The target is elongation factor Tu from a species of Microbacterium, a protein best known for delivering aminoacyl-tRNAs to the ribosome; the chain used here may be only one domain of it. The binder is a minibinder of 90 residues, five strands followed by a long helix.

Target sequence: MGLFRRAERVAQPHPAAAGPFRFEVDDVFVITFRGPVFTGRVASGSIAQGAAVVLEREGGNLSGVVKEINVRRRKRDMTTAGDEAGLMIDGIGVDDLPLRPTGDGHVIDSAALRGAVIRAV

Starting binder sequence: HLKIKGVEVEMEDATVRIVLKEETDEYYEFAVYIIAENGRVFEVKIRVYENGIVTIEFIGIPEEDEDDVADFAFDVEVFLYMRLKEELAQ

Computed backbone of the complex, before any changes:
Amino acid sequence: MGLFRRAERVAQPHPAAAGPFRFEVDDVFVITFRGPVFTGRVASGSIAQGAAVVLEREGGNLSGVVKEINVRRRKRDMTTAGDEAGLMIDGIGVDDLPLRPTGDGHVIDSAALRGAVIRAV
Amino acid sequence: HLKIKGVEVEMEDATVRIVLKEETDEYYEFAVYIIAENGRVFEVKIRVYENGIVTIEFIGIPEEDEDDVADFAFDVEVFLYMRLKEELAQ
């Protein structure tokens, strides 16, 4: 048994949980050696780790698979409408996202991702 | 005034003590003590950069514990980023 248990999914009734999955992106940051984390709110539906998703944003769509879900300060196996969450998506890395110059380097242009949505496939 | 600079946060299977150690124009650096349910304490150093990059350094973590601490530390990195951005926006 590991030092920290992974939190089990808890079925929670929520009025919008029956609809299609929609996650509205508020911000994106990068954890070194892990990749970008999309933060925002689940507007409707539910999604589980391992599900196929599409990031819809200006410049086109990017496909991936939900790798990690963070809700209420812990890694979870799913998220549902009403949650504020952080998502990591296999298949969408820093190189796939808009960049802006800063000093002598580049950073993800989170302003270009405002209004972006992550949906189930 | 940053409330996150000296707090304890209960996460479901550990308590996390967070102490702001350094603030510069480029980053905030935190000493983070993860107190596991078995009483063991793990120390990590987390920097949150103004450009949206988060880094972590494991301080004296035994090899057999690295995967478990890394998995848990992901949640701490997400928490610190989101909480710090919320506090700075006030």

In the starting design, the binder's strand 5 lay beside a strand of the target. Backbone hydrogen bonds joined binder residues G52 and V54 to the target's V30 and T32. The target's F4 sat among A14, I34, A36, F42 and F72 of the binder. Along the binder's helix, F74, E77, V78, Y81 and M82 faced a largely hydrophobic stretch of the target that included F29 and I31, while D75 reached the target's N70, R74 and K75. At the binder's loop after strand 1, E12 and D13 met a strongly basic patch, with salt bridges to R76 and R74 respectively. Both the structures and the effects described below were computed at the binding interface, not measured in a laboratory. Each design altered the template, meaning the best design found up to that point.

The first design carried the substitution M82T, near the end of the binder's helix. Benchmarked against the template, it ranked equally for predicted binding, so M82 was kept. The methionine had packed against the target's T39 and E84, whereas T82 only grazed T39. Threonine is shorter, which probably accounts for the thinner contact, and the prediction suggests that this edge of the interface contributed little.

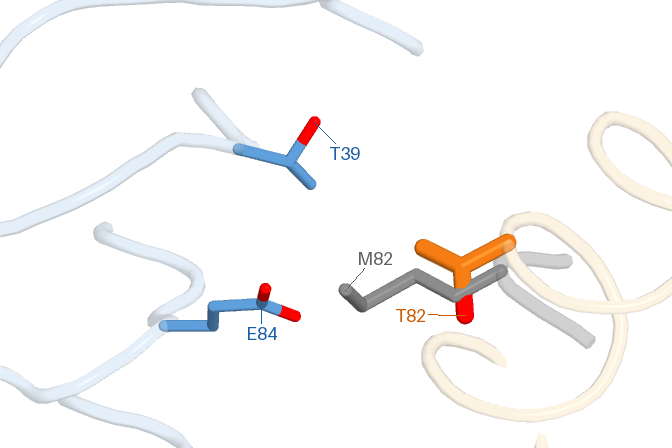
M82T, with the old side chain in gray, the new one in orange and the target's T39 and E84 in blue. Each close-up shows one of several predicted models, with close polar atoms joined by dashes; the discussion ignores those that don't recur across predictions.

The next substitution was A14Y, on strand 2 of the binder. Assessed by prediction, this binder underperformed the template and was not carried forward. A14 had rested against the target's F4, but Y14 made no lasting contact with the target. Its neighbors suffered too: I34 and D13 came away from F4, and D13 lost the hydrogen bond from its side chain to the backbone of the target's R5. A likely reason is size, since a tyrosine may be too bulky for a place that alanine filled.

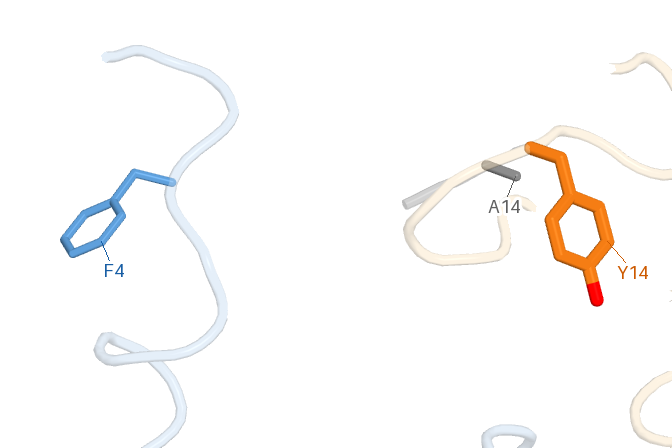
A14Y, shown with the target's F4.

F72L shortened a side chain on the helix, on another side of the same target phenylalanine. Honestly, this mutant looked like a step backward in predicted binding, and F72 stayed in the template. The phenylalanine had packed on the target's F4 and R74, while L72 held neither. D13 and A14 also lost their contacts with F4. A new salt bridge between the binder's D71 and the target's R34 did not make up the difference. Leucine is smaller and has no aromatic ring, so it was probably a poorer partner for F4.

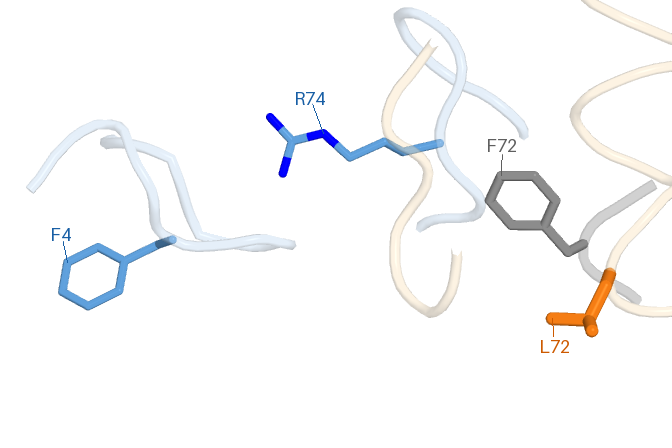
F72L, shown with the target's F4 and R74.

E12G removed a whole side chain from the loop after strand 1. The predicted outcome was a large gain in binding to the target, and G12 entered the template. The contacts alone would not have suggested this. E12 had packed on the target's R74 and formed a salt bridge with R76, and G12 merely brushed R74. Nearby, D13 exchanged its salt bridge with R74 for one with R5, and gave up both its packing on F4 and its hydrogen bond to the backbone of R5. Farther off, N51 of the binder gained backbone pairing with the target's I108. One possible reason is that glycine, the most flexible residue, let the loop settle into a better arrangement.

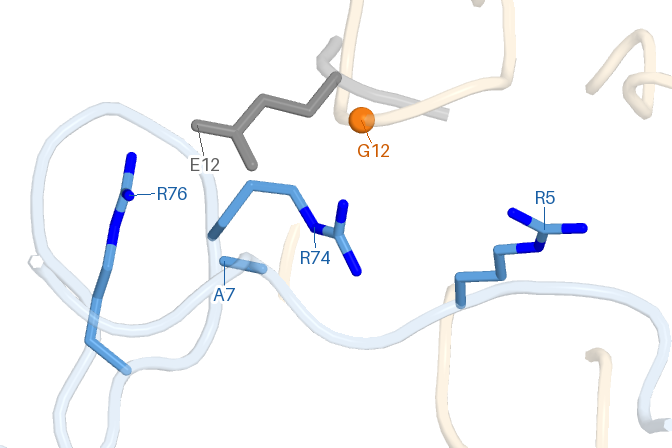
E12G, shown with the target's R5, A7, R74 and R76.

V44I added one methylene group on strand 4 of the binder. Benchmarked against the new template, it ranked equally for predicted binding, and V44 was retained. Neither side chain made a steady contact with the target. The only recorded difference was that D68, on the helix, now also packed on the target's G2. A small change away from the interface would be expected to matter little.

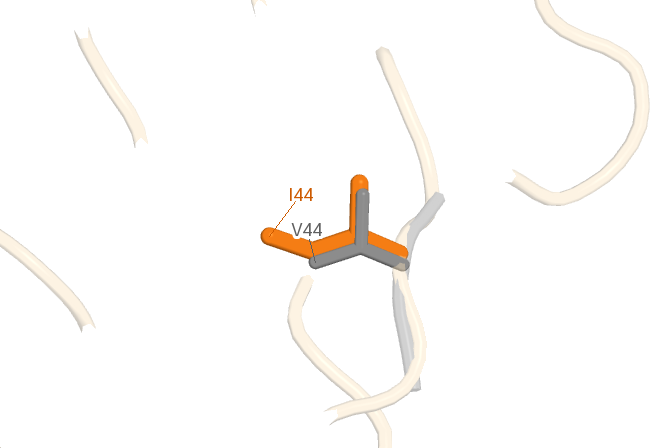
V44I, where no target residue is close enough to be drawn.

Two helix substitutions were then made together, F74V and V78I. This binder was predicted to outperform the template, and both changes were carried forward. F74 had packed on the target's I31, R34, E68, K75 and M88, and V74 kept only R34. I78 held the contacts of V78 with F29 and N70 and added V37. Around them, D71 moved its salt bridge from K75 to R34, D75 formed one with K75, F72 packed on R74, and V54 lost its contact with I31. The slightly larger I78 may have filled space against V37 better, but the pair was tested only as a pair, so neither change can be given the credit.

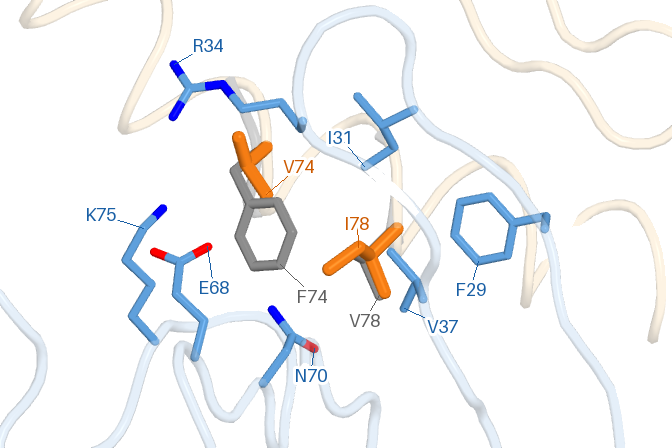
F74V and V78I, shown with the target's F29, I31, R34, V37, E68, N70 and K75.

K5R, E10P and D68E were combined in the next design. Honestly, the triple mutant looked like a wash in the predictions, and the template did not change. Residue 5, in a loop, had no steady contact with the target before or after. P10 preserved the backbone hydrogen bond that E10 had made to the target's R73. On the helix, E68 kept the side-chain hydrogen bond to the backbone of L3 and the packing on L3, and added packing on G2. Because the main contacts survived, a similar predicted strength is unsurprising.

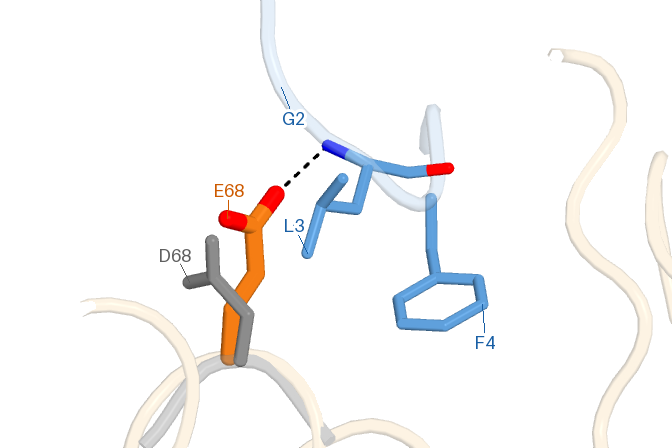
D68E, shown with the target's G2, L3 and F4.

E10P was also tested alone, on strand 1. The outcome was no real change in predicted binding to the target, and E10 remained. The backbone hydrogen bond to the target's R73 was again intact. This suggests that the glutamate side chain itself was doing little, even though it carried a charge close to a basic patch.

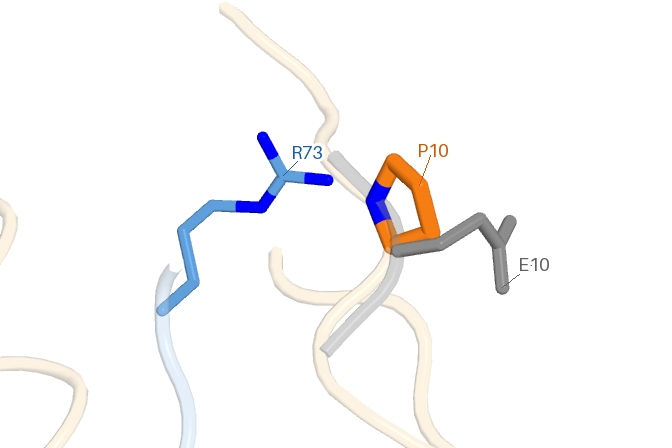
E10P, shown with the target's R73.

M11I, D68E and E77M were introduced together. Benchmarked against the template, this variant ranked higher for predicted binding, and all three substitutions were carried forward. I11 packed on the target's R73 much as M11 had. E68 added contact with G2 while keeping its hold on L3. M77 packed on both I31 and F33, where E77 had reached only I31. The binder's G12 gained backbone hydrogen bonds to R73 and R74, and D13 added a salt bridge with R74. There were losses as well: a backbone hydrogen bond from V54 to T32, and the packing of F72 on R74 and of D75 on R73. Methionine is better suited than glutamate to a hydrophobic surface, which may have helped, but the design does not separate the three changes.

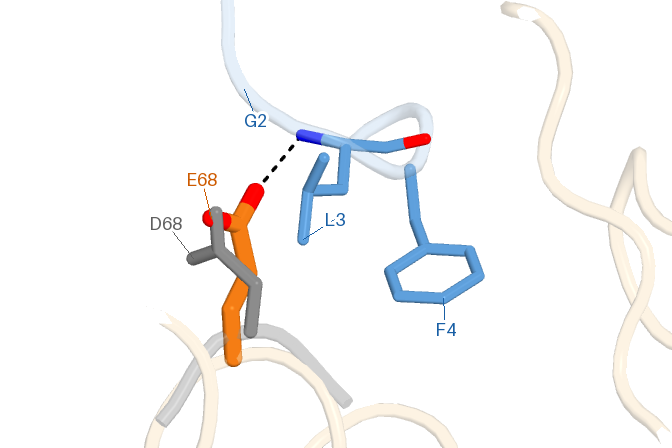
D68E, shown with the target's G2, L3 and F4.

I11E and M77E placed acidic residues at two of those positions. This binder was predicted to underperform the template by a large margin, and neither change was kept. E11 lost the packing on the target's R73 and only skimmed A7 and R74. E77 still touched I31 but no longer F33. The backbone hydrogen bonds from E10 and G12 to R73 and R74 also disappeared, while V54 regained contacts with I31 and T32. Swapping two hydrophobic side chains for charged ones probably weakened the packing, though the share owed to each is unknown.

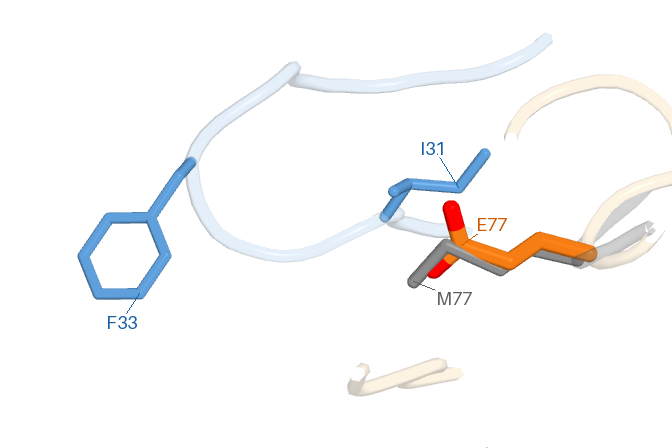
M77E, shown with the target's I31 and F33.

N38Y and V54S changed a loop and the pairing strand. Honestly, this double mutant looked like a wash in predicted binding, and the template stood. Y38 brushed G2 of the target where N38 had brushed L3. S54 still packed on F29 and kept its backbone pairing with V30 and T32. E37 gained backbone pairing and packing with L3, E68 gained packing on F4, and V74 lost I31. Serine is smaller and more polar than valine, but the backbone pairing does not depend on the side chain, which may be why it was tolerated.

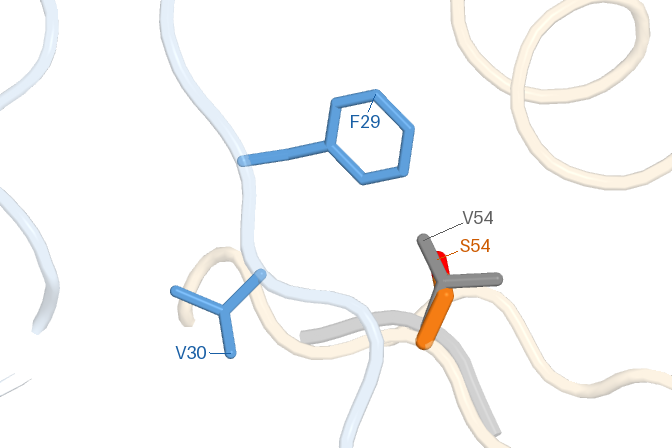
V54S, shown with the target's F29 and V30.

N51D and M82K came next, one in the loop before strand 5 and one on the helix. The predicted outcome was a large loss of binding to the target, and both were dropped. In the template, N51 packed on the target's V107 and paired through its backbone with I108, while M82 packed on T39 and E84. For the variant, the modelling gave no reliable placement of either new residue against the target, so the contacts cannot explain the result. M82 had earlier been replaced by threonine without a predicted penalty, so losing the methionine is not an obvious cause by itself.

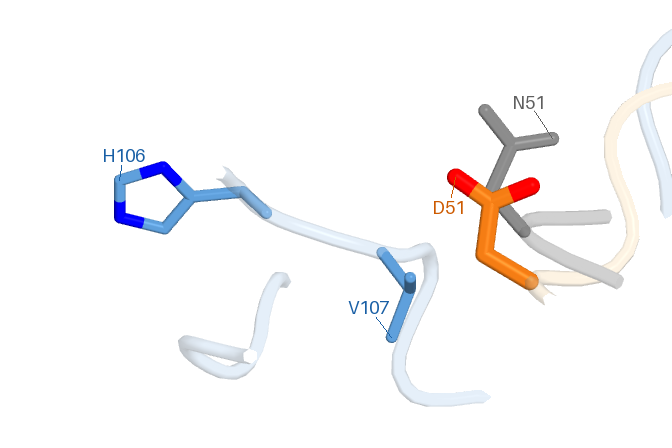
N51D, with the variant laid onto the earlier design's pose, shown with the target's H106 and V107.

I53T, F72K and D75L altered strand 5 and two helix positions. Benchmarked against the template, the variant ranked lower for predicted binding, and all three were discarded. T53 only skimmed the target's V30, on which I53 had packed. K72 lost F4 entirely. L75 still packed on K75 but gave up the salt bridge to it and the hydrogen bond to N70. D13 lost its salt bridge with R74, and A14 and I34 lost F4. The exchanges removed hydrophobic contact in two places and a useful charge in a third, a plausible reason for the decline, though not one that can be divided among them.

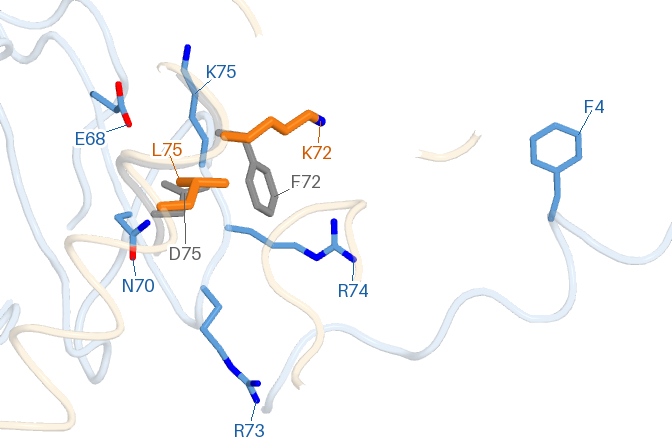
D75L and F72K, shown with the target's F4, E68, N70, R73, R74 and K75.

F72W and K85L followed, both on the helix. This binder was predicted to underperform the template badly, and the template was unchanged. W72 kept no steady contact with the target's F4, and A14 lost F4 as well, while V74 lost I31. At position 85, lysine and leucine alike only grazed D27. Tryptophan is aromatic but larger than phenylalanine, so it may not have fitted beside F4. K85L also removed a positive charge near an acidic residue, and its part in the loss is unresolved.

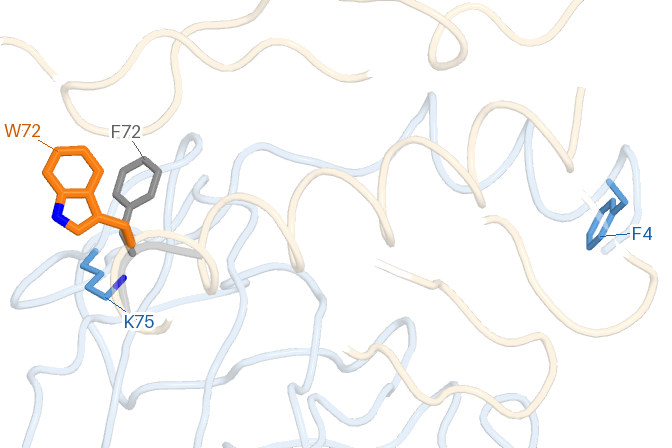
F72W, shown with the target's F4 and K75.

E10D and I11L were paired on strand 1. Honestly, this mutant looked like a step backward in predicted binding, and E10 and I11 were kept. L11 still packed on the target's R73, but D10 lost the backbone hydrogen bond to it. G12 lost its backbone bonds to R73 and R74, and D13 lost its salt bridge with R74, gaining a hydrogen bond to the backbone of R5 instead. Both new side chains resemble the old ones chemically, so the decline probably reflects the altered backbone contacts more than the side chains themselves.

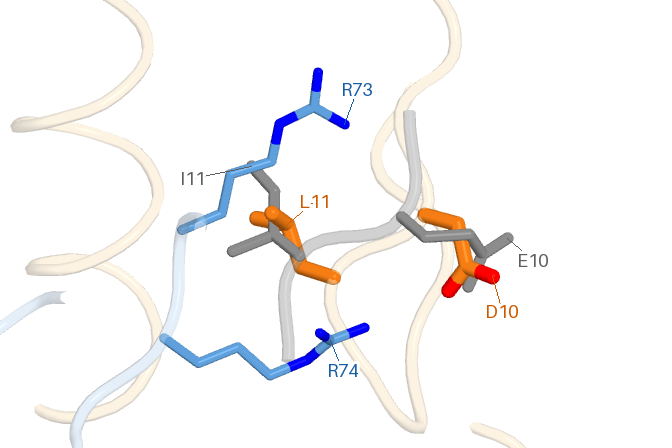
I11L and E10D, shown with the target's R73 and R74.

E68K reversed a charge on the helix. The outcome was no real change in predicted binding to the target, and E68 stayed. K68 lost everything E68 had held: the packing on the target's G2 and L3 and the hydrogen bond to the backbone of L3. A14, I34 and A36 also lost their packing on F4. So many missing contacts would suggest a weaker design, and the contacts do not explain why none was predicted.

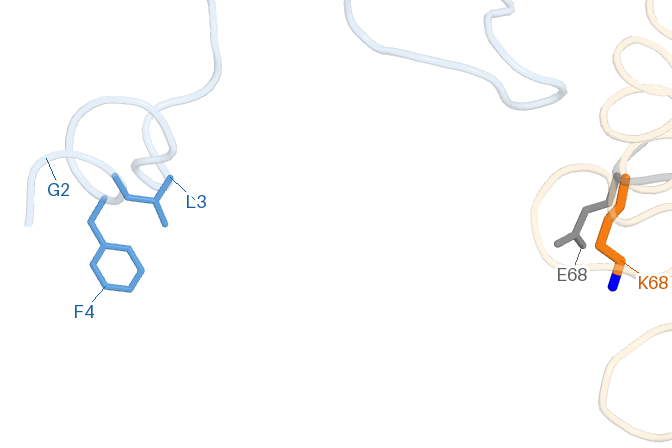
E68K, shown with the target's G2, L3 and F4.

D71N neutralized an acidic residue one position before F72. Benchmarked against the template, it ranked equally for predicted binding, and D71 was retained. D71 had formed a salt bridge with the target's R34 while lying close to the target's own acidic E68. N71 replaced the salt bridge with a hydrogen bond to R34 and kept the backbone hydrogen bond to K75. Elsewhere, E37 lost a salt bridge with R5. Relief from the like charge of the target's E68 may have offset the weaker link to R34.

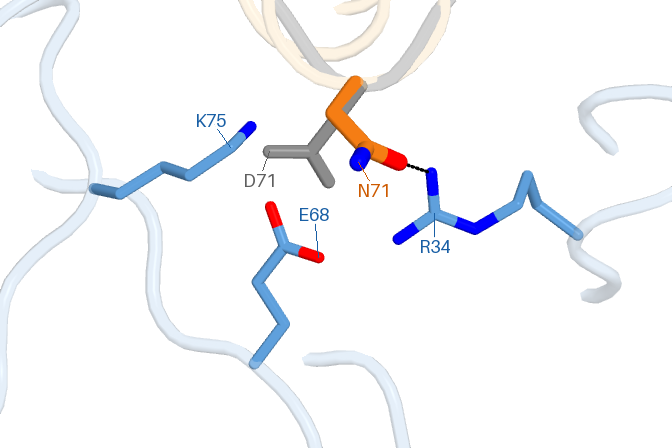
D71N, shown with the target's R34, E68 and K75.

I11V and Y81W were tested together. This binder was predicted to perform like the template, which was left as it was. V11 only brushed the target's R73, on which I11 had packed. W81 reproduced the contacts of Y81, with a hydrogen bond to D27 and packing on D27 and F29. Tryptophan, like tyrosine, offers both an aromatic surface and a polar group, which probably explains why it served as a substitute.

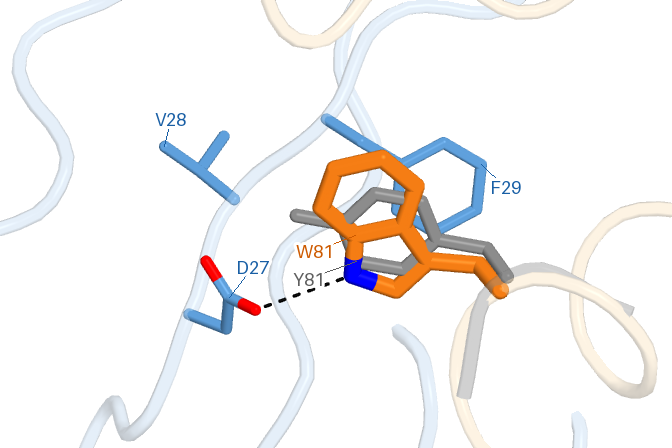
Y81W, shown with the target's D27, V28 and F29.

A70S, F79M and Y81F changed three helix positions. Honestly, the triple mutant looked like a step backward in predicted binding, and none of it was adopted. S70 exchanged packing on the target's F33 for hydrogen bonds to R34. M79 still packed on R73. F81 kept its packing on D27 and F29 but lost the hydrogen bond to D27, having no hydroxyl group. D75 gained contacts with R73, R74 and K75, while G12 lost its backbone bonds to R73 and R74, and D13 its salt bridge with R74. The missing hydroxyl is a reasonable suspect, but the other changes cannot be excluded.

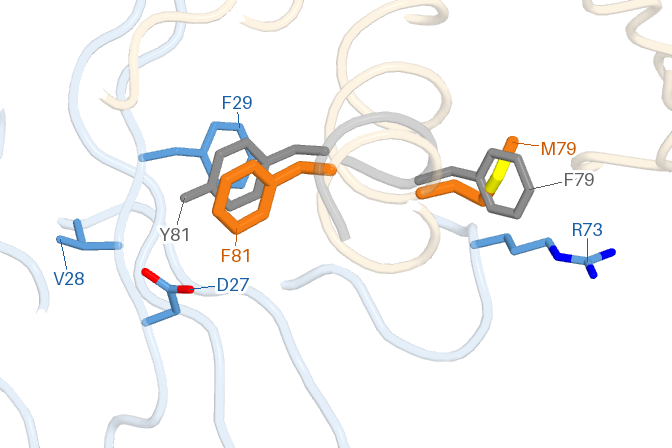
Y81F and F79M, shown with the target's D27, V28, F29 and R73.

The best design overall was therefore the template that had stood since M11I, D68E and E77M were added. Relative to the start it carries M11I, E12G, D68E, F74V, E77M and V78I, and its predicted binding is far stronger.

Final binder sequence: HLKIKGVEVEIGDATVRIVLKEETDEYYEFAVYIIAENGRVFEVKIRVYENGIVTIEFIGIPEEDEDEVADFAVDVMIFLYMRLKEELAQ

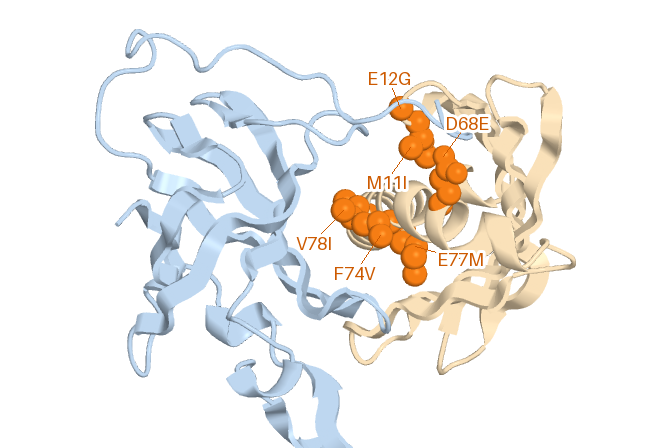
The whole final complex, with the target in pale blue, the binder in pale orange and the side chains that differ from the start as orange spheres.

Taken together, the predictions favor a binder that meets this target in three ways. The first is by backbone pairing: strand 5, through G52 and V54, lines up with the target's V30 and T32, and the side chain at 54 seems less critical, since serine was tolerated there alongside N38Y. The second is by enclosing the target's F4. Position 14 should stay small, as tyrosine was predicted to be worse, and position 72 favors phenylalanine. Leucine alone was worse there, and lysine and tryptophan appeared only in designs that declined, though with other changes beside them.

The third is along the helix. Hydrophobic side chains at 74, 77 and 78 suit the target's I31, F33, F29 and V37, although the gains there came from combined changes. Position 81 appears to want an aromatic residue that can also hydrogen bond to D27, while an acidic residue at 75 suits K75 and N70. Both of these preferences rest on combined designs.

Near the basic patch at R73 and R74, glycine at position 12 is the clearest single improvement, which warns against assuming that every possible salt bridge helps. At position 11, a hydrophobic residue looks safer than glutamate. Positions 10, 44, 68, 71 and 82 each accepted at least one substitution on its own with little predicted effect, so they offer some freedom, though not for every residue. The main things to avoid are bulk at 14, loss of the phenylalanine at 72, and acidic residues placed together at 11 and 77.